The starting design is an 84-residue minibinder against a bacterial SIS domain-containing protein.

Target sequence: MVLFATSQDLGAREKQDSVFDEGEDAIVESAREGLRAQAEALVQMAQRLDGSFYDALELVLGCSGRVVVCGMGKSGHIGRKISATLTCTGTPSLFLHPGEASHGDLGMVTRDDILLLISKSGETSELAWLLPHFQRLDVPIIAITANRRSAIARAATTVLDIALERELCPHDLVPTTSAVSTLALGDALAMAAMKRKGFTAADVTRIHPGAPTGAPSSRGGGNGNGQLR

Starting binder: MSEEYKKKRRRLFNKNALLYMKDAAEEYLKAIKETGGGDEELRRKAREEMKELHSEFSEIMKDDPESKKELDKIYEEFLEKFRR

Modelled complex:
């Protein structure tokens, strides 16, 4: 595909005006626009959500082992959170670092497990290198990716699509909105599984023995039940 | 893992493979149309990949005649449009 400059590009050069120097209001408004863009990405993802989400849920519900979450870099950080949420809501889960998988940790995966692979590009080299090994394990693969034509998507049992138009990064490189979308999708999957399993508030309490009861609320961004204390 | 769960997993994998095949066909035909059909390297790549996908997915779907039938339909529709 060939992109052509418009006639407007021919007449316009970067024009700087001291009146447009960044001030408090412009900076705050830019941050607001970023948050709105992320909210819109979540709305768009919700509208695209389809039977593939139900398929992923059925794989999770039928799993007699663990959901093994695997992702690199920022996807790895988000994957660790998704794994924690799954675990604390009734779906046993572990995180597998791709680098450690290559050095023996692949052995933690049994034929009773399923894999949840997280890669925006679907071509993350550390994961792509592991694909033949994952396929030989003969376990289901759920892929979270923005690229349905990727190697990871091709190898998957089902794909959860996080396609978005653009990251917040001015260079469209640093995972920002895609990381938020991935996390939100993981939450949706965990909550759906929790509901279908009948994992109750008492169950949640049982697996949080370190959580304090009657403790003062912490100083935070919001006051829960501890407000005005 | 139960036999019912294994059968469901294979059905879901075949469903994903059909979606992948369909997406690949649509992307190649769109790209060929946008170049006016004269990009010989693009046409060669499209022909080779679609043939390879059809062969690979046919083997995967050998025990699922309904999916195999849909795979063949996607491939034949691609070939008809590709030849134009």
């Amino acid at each position: 595909m060939v992109l052509f400059a418009t006639s407007q590009d021919l007449g316009a050069r970067e024009k700087q005006d001291s009146v447009f120097d960044e001030g408090e209001d412009a900076i705050v408004e830019s941050a607001r626009e970023g948050l709105r863009a992320q909210a819109e990405a979540l709305v768009q993802m919700a509208q695209r959500l389809d039977g593939s989400f139900y398929d992923a849920l059925e794989l999770v519900l039928g799993c007699s082992g663990r959901v093994v979450v695997c992702g690199m870099g920022k996807s790895g950080h988000i994957g660790r959170k998704i794994s924690a949420t799954l675990t604390c809501t009734g779906t046993p889960s572990l995180f597998l670092h791709p680098g450690e998988a290559s050095h023996g940790d692949l052995g933690m995966v049994t034929r009773d497990d399923i894999l949840l692979l997280i890669s925006k590009s679907g071509e993350t080299s550390e994961l792509a290198w592991l694909l033949p090994h994952f396929q030989r394990l003969d376990v289901p693969i759920i892929a979270i990716t923005a690229n349905r034509r990727s190697a990871i998507a091709r190898a998957a049992t089902t794909v959860l699509d996080i396609a978005l138009e653009r990251e917040l990064c001015p260079h469209d490189l640093v995972p920002t909105t895609s990381a938020v979308s991935t996390l939100a999708l993981g939450d949706a999957l965990a909550m759906a599984a929790m509901k279908r399993k009948g994992f109750t508030a008492a169950d949640v309490t049982r697996i949080h023995p370190g959580a304090p009861t009657g403790a003062p609320s912490s100083r935070g961004g919001g006051n829960g039940n501890g407000q005005l204390r | 893992m139960s036999e019912e769960y294994k059968k469901k997993r294979r059905r879901l994998f075949n469903k994903n493979a059909l979606l992948y095949m369909k997406d690949a066909a649509e992307e190649y035909l769109k790209a060929i149309k946008e170049t006016g059909g004269g990009d010989e390297e693009l046409r060669r790549k499209a022909r080779e990949e679609m043939k390879e996908l059809h062969s690979e997915f046919s083997e995967i779907m050998k025990d699922d005649p309904e999916s195999k039938k849909e795979l063949d339909k996607i491939y034949e529709e691609f070939l008809e449009k590709f030849r134009r």

Binder helix 1 supplies most of the interface. Its early turns lie against target D55, E58 and L59 and the loop around P140, its middle meets the target's A153 to T157 stretch, and its later turns reach target R148 and R149. Helix 2 adds contacts with target R149 and R154.

All structures and binding outcomes here come from computation, not experiment. Each trial makes one or more swaps in the reference, the best binder so far.

## Trial 1: R47Y

R47, on binder helix 2, has no steady target contact. With tyrosine there, the design ranks about level and the reference stays. Y47 makes no lasting contact either, which probably explains the indifference.

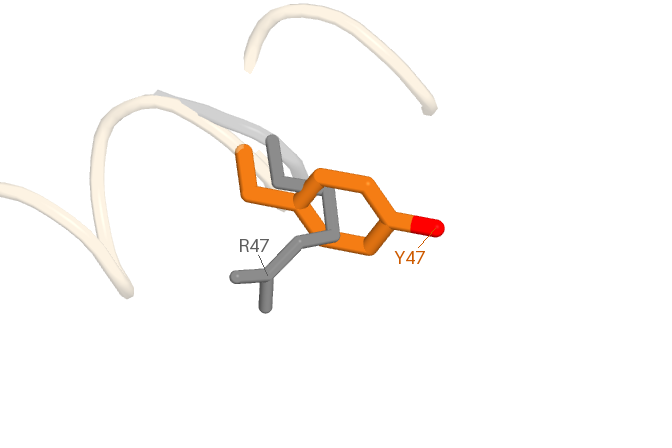
R47Y, with no target residue near enough to draw; close-ups show old side chains in gray, new ones in orange and target residues in blue. These views use one predicted model apiece and draw its polar contacts as dashes; only those that persist from model to model count as bonds in the text.

## Trial 2: E49N

Binder E49 reaches from helix 2 to form a salt bridge with target R149. The asparagine variant is a poorer predicted binder and is dropped. Shorter and neutral, N49 loses touch with the target. Binder N16 gains contact with target T158, but that apparently cannot replace the charge pair.

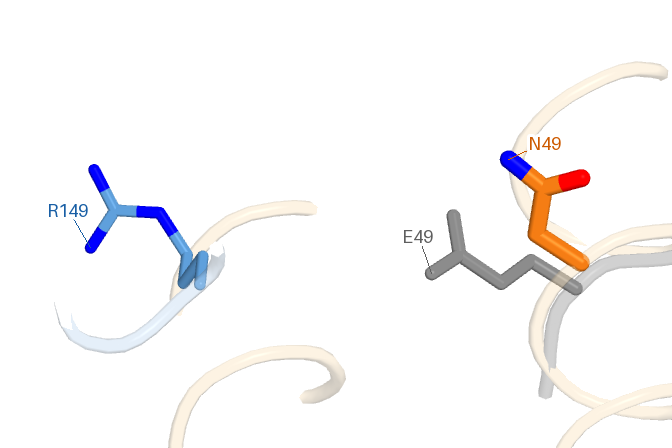
E49N beside target R149.

## Trial 3: Y5F and E27L

Binder Y5 rests against target L59, G62 and P140 and hydrogen-bonds to the L59 backbone, while E27 lies along target R149 in a salt bridge. The pair of swaps ranks lower. Both new side chains keep the packing but lose the polar bond, and binder K8 and A24 also lose packing. Either missing bond could be responsible.

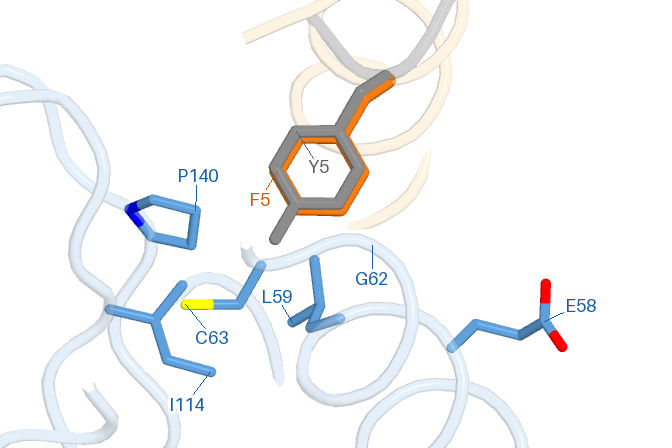
Y5F among target E58, L59, G62 and P140.

## Trial 4: Y5S and Y20D

Y5 changes again, now with binder Y20, which lies against target R149 and R154 and hydrogen-bonds to both the side chain and backbone of R149. The design ranks far lower. It has no reliably modelled placement, so new contacts cannot be read. Removing both rings plausibly costs too much packing, though their shares are unknown.

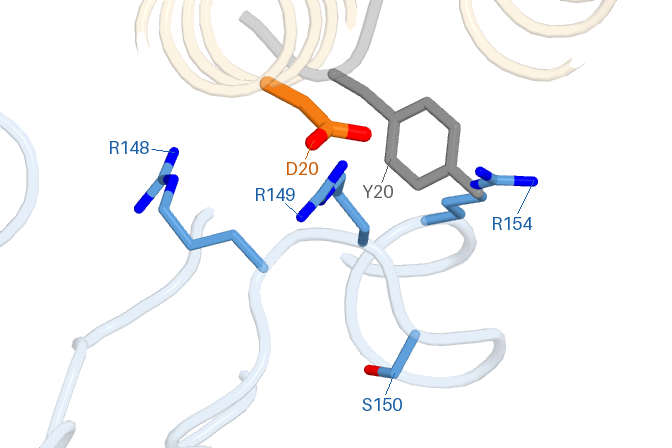
Y20D near target R148, R149, S150 and R154.

## Trial 5: N16V

Binder N16, midway along helix 1, hydrogen-bonds to the backbone of target A153 and A156. Valine is predicted to be severely damaging, leaving the binder's position uncertain. Its side chain cannot make hydrogen bonds, so the swap likely removes an anchor.

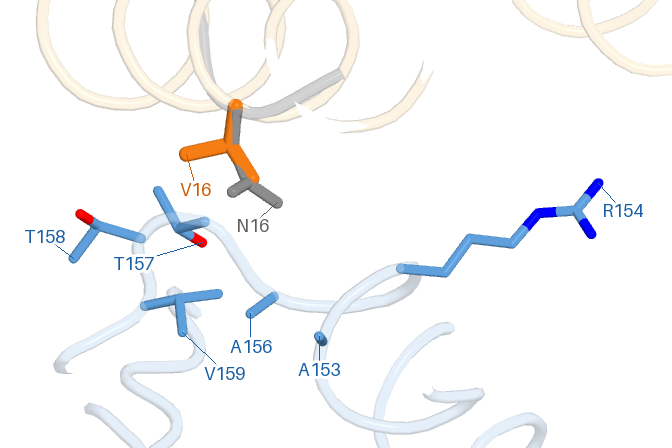
N16V overlaid on the reference, near target A153, R154, A156 and T157.

## Trial 6: R11L

R11 sits on binder helix 1 without steadily touching the target. Leucine is predicted to be tolerated, and the reference is unchanged. L11 also stays out of the interface, and new packing by binder M1 and F13 brings no evident benefit.

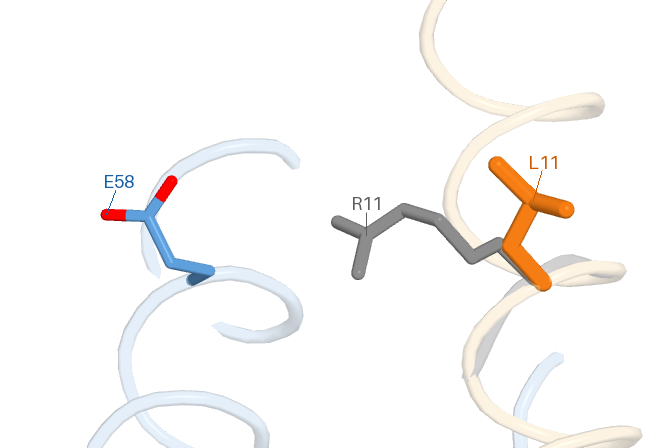
R11L near target E58.

## Trial 7: R9V

Binder R9 lies across target D138, V139 and P140, with a salt bridge to D138 and a hydrogen bond to its backbone. The valine variant ranks higher and becomes the reference. V9 keeps only the packing on P140, so the contacts alone do not explain the gain. A compact nonpolar group may suit this spot better than a flexible, charged one that must shed water to bind.

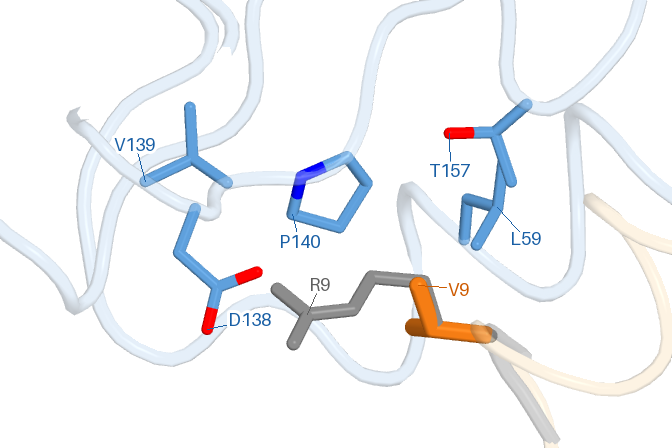
R9V beside target L59, D138, V139, P140 and T157.

## Trial 8: K15M and E27A

Binder K15 forms a salt bridge with target D55, as E27 does with target R149. Together, the swaps give a much poorer predicted binder. M15 has no steady contact, A27 retains only packing on R149, and binder A24 loses its hold on that arginine. Losing charge pairs in separate regions is the likely cause, but neither swap is isolated.

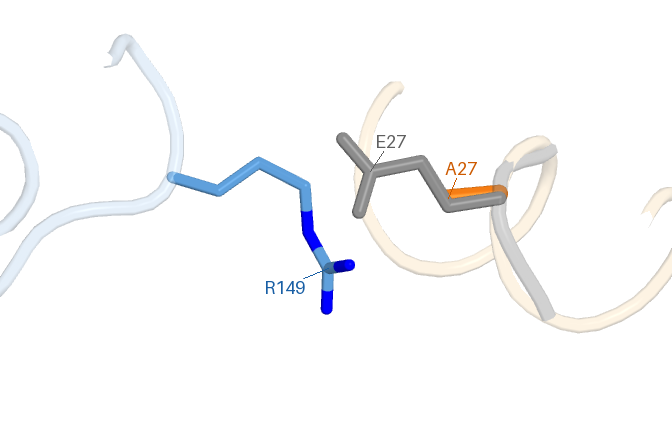
E27A beside target R149.

## Trial 9: L12H and F13Y

Binder L12 sits against target D55 and L59, and F13 against target A156 and T157. The combination is predicted to be damaging. Yet both positions keep their partners, H12 adds a hydrogen bond to target E58, and binder N16 gains packing. The contacts give no clear reason, although burying more polar groups may carry a cost.

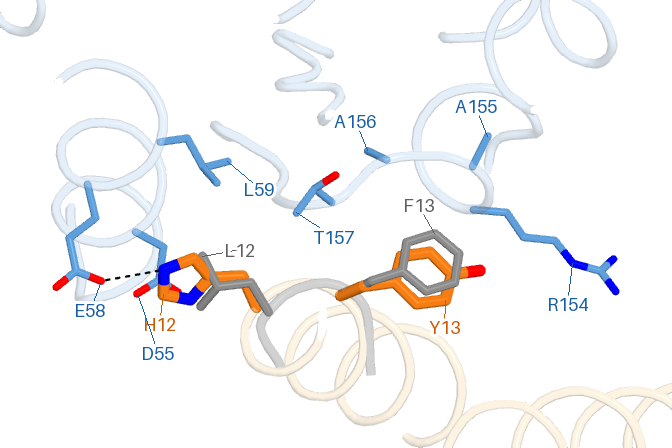
L12H and F13Y with target D55, E58, L59, A156 and T157.

## Trial 10: E27R

This swap reverses the charge of binder E27, a salt-bridge partner of target R149. It ranks lower. R27 still lies against R149, but now positive faces positive, and the bridges from binder D23 to target R148 and binder E49 to R149 also vanish. Repulsion probably unsettles the whole charged patch.

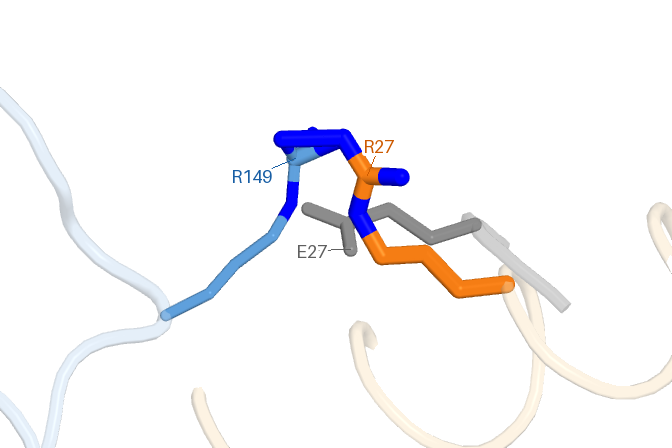
E27R beside target R149.

## Trial 11: L53I

L53, on binder helix 2, leans on target R154. Isoleucine leaves the ranking essentially unchanged and is not kept. I53 only grazes R154, while binder F57 now packs against it, perhaps making up the difference.

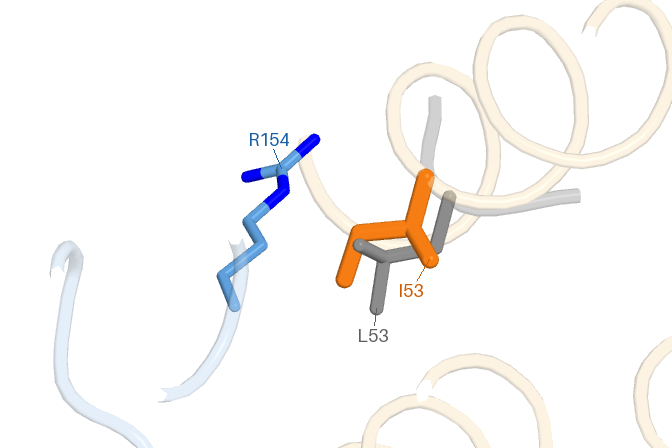
L53I beside target R154.

## Trial 12: N16W

Tryptophan replaces the binder asparagine that bonds to the backbone of target A153 and A156. The result is a poorer predicted binder. W16 keeps a hydrogen bond to A153 and packs against target R148 and V159, but loses the A156 bond. Retaining a donor may be why it suffers less than valine, while the small amide seems to fit best.

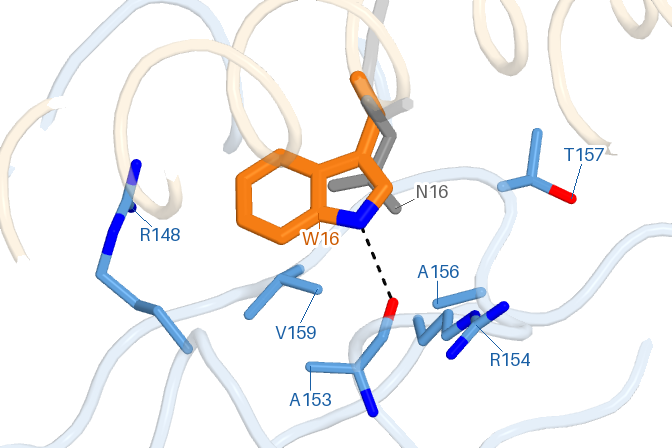
N16W among target R148, A153, A156 and V159.

## Trial 13: Y20A and E27F

Both binder residues engage target R149, Y20 through packing and hydrogen bonds and E27 through packing and charge. Y20 also covers target R154. The variant ranks much lower. A20 merely brushes target R148, F27 offers R149 packing alone, and binder D23 and E49 lose their salt bridges. The polar network around these arginines appears to unravel, despite some new packing elsewhere.

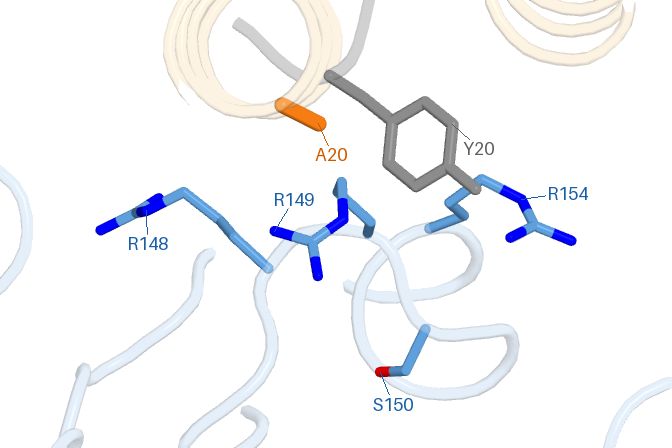
Y20A near target R148, R149, S150 and R154.

## Trial 14: L12A and L19R

Binder L12 contacts target D55 and L59, whereas L19 scarcely reaches target R148. These swaps are predicted to be advantageous, and both join V9 in the new reference. R19 lies along R148 and hydrogen-bonds to its backbone, despite their like charges. A12 touches only D55, but binder V9 now reaches L59 and F13 gains a backbone-to-backbone hydrogen bond with target T157, while Y5 leaves target P140. The smaller alanine may let the helix settle as arginine adds a tether, though the credit cannot be divided.

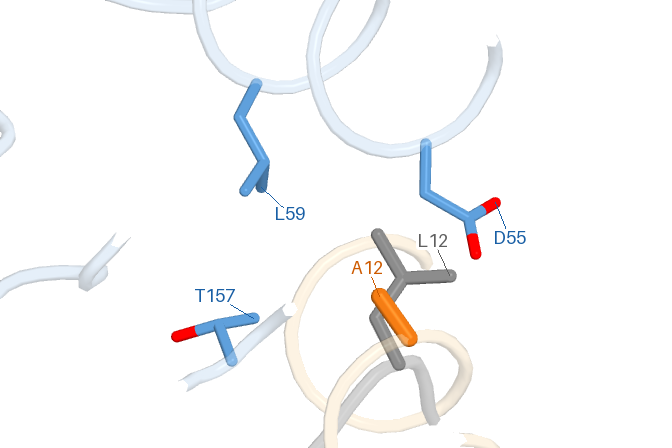
L12A with target D55, L59 and T157.

## Trial 15: E27D

Aspartate shortens binder E27, which both packs and pairs with target R149. The swap is predicted to be tolerated, without displacing the reference. D27 loses the packing but keeps the salt bridge, suggesting that charge matters more here than length.

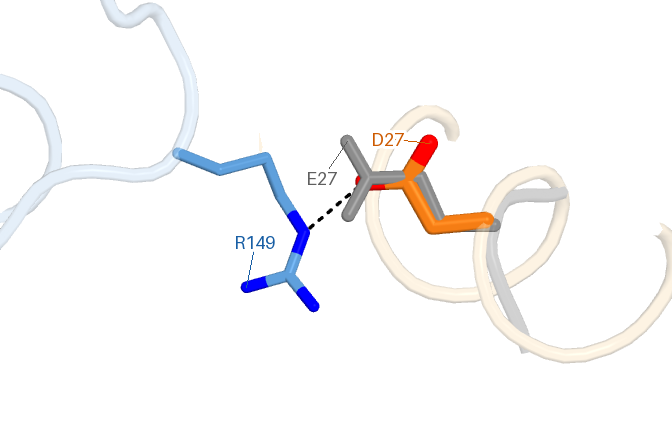
E27D beside target R149.

## Trial 16: K33E

Binder K33 lies late in helix 1, with no lasting target contact. Reversing its charge ranks about the same, so the reference stands. E33 is likewise uninvolved, probably too distant to matter.

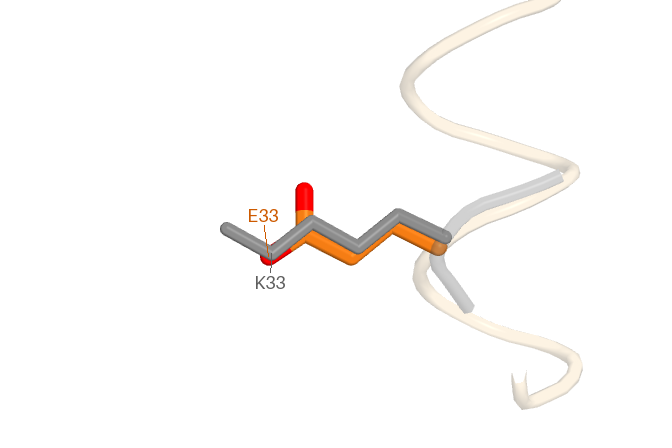
K33E, with no target residue near enough to draw.

## Trial 17: D23N and E49I

Binder D23 bridges to target R148 and packs on R149, while E49 bridges to R149. Neutralizing both ranks lower, and the swaps are discarded. N23 barely reaches either arginine, I49 has no steady contact, and binder R19 leaves R148 for target D50 and S52. The lost charge pairs likely explain the decline, consistent with E49N, but the share due to D23N is unknown.

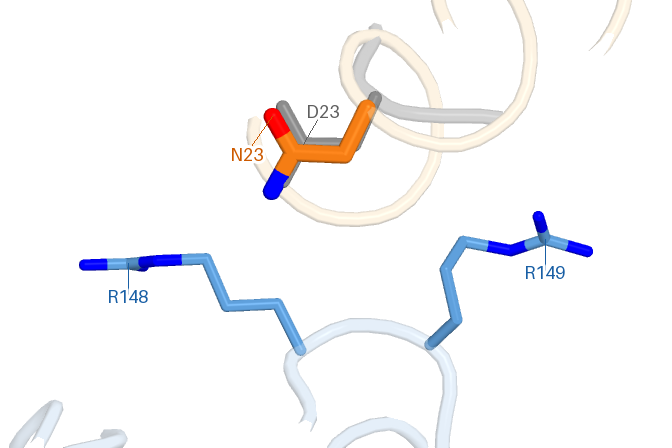
D23N beside target R148 and R149.

## Trial 18: E52D and L53I

In the reference, binder E52 and L53 only skim target R154. The variant ranks on a par with it and is not adopted. D52 forms a salt bridge with R154, I53 remains marginal, and binder F57 packs on the arginine. These additions may achieve little because binder E56 already pairs with R154.

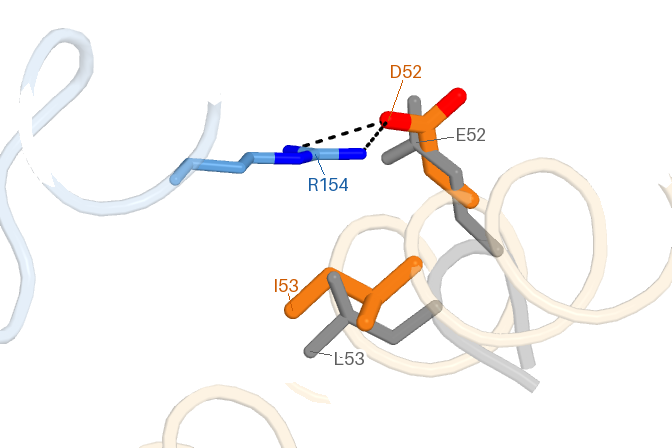
E52D and L53I beside target R154.

## What the predictions favor

The best design is the one from trial 14, carrying R9V, L12A and L19R. It is a far better predicted binder than the start, with a confidently modelled interface.

Final binder: MSEEYKKKVRRAFNKNALRYMKDAAEEYLKAIKETGGGDEELRRKAREEMKELHSEFSEIMKDDPESKKELDKIYEEFLEKFRR

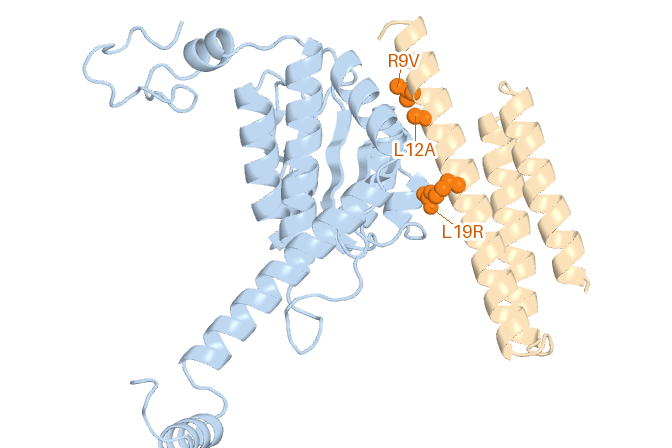
The final complex, with the target pale blue, the binder pale orange and side chains changed from the start as orange spheres.

The predictions favor acids around the target's arginines: binder E49 and either glutamate or aspartate at 27 for R149. The modelled interface also pairs binder D23 with target R148 and E56 with R154, though neither is tested alone. Binder N16 supplies a small amide for the target backbone at A153 and A156, and valine at binder position 9 suits target P140 and L59. Binder A12 and R19 are favored as a pair.

Binder Y5, F13, K15 and Y20 are worth keeping, although the evidence comes only from combined swaps. They provide aromatic packing, hydrogen bonds and a positive partner for target D55. Avoid positive charge at binder 27, neutral replacements at 49, and nonpolar or bulky ones at 16. The swaps tried at binder 11, 33, 47, 52 and 53 change little, and extra contacts alone do not ensure better predicted binding.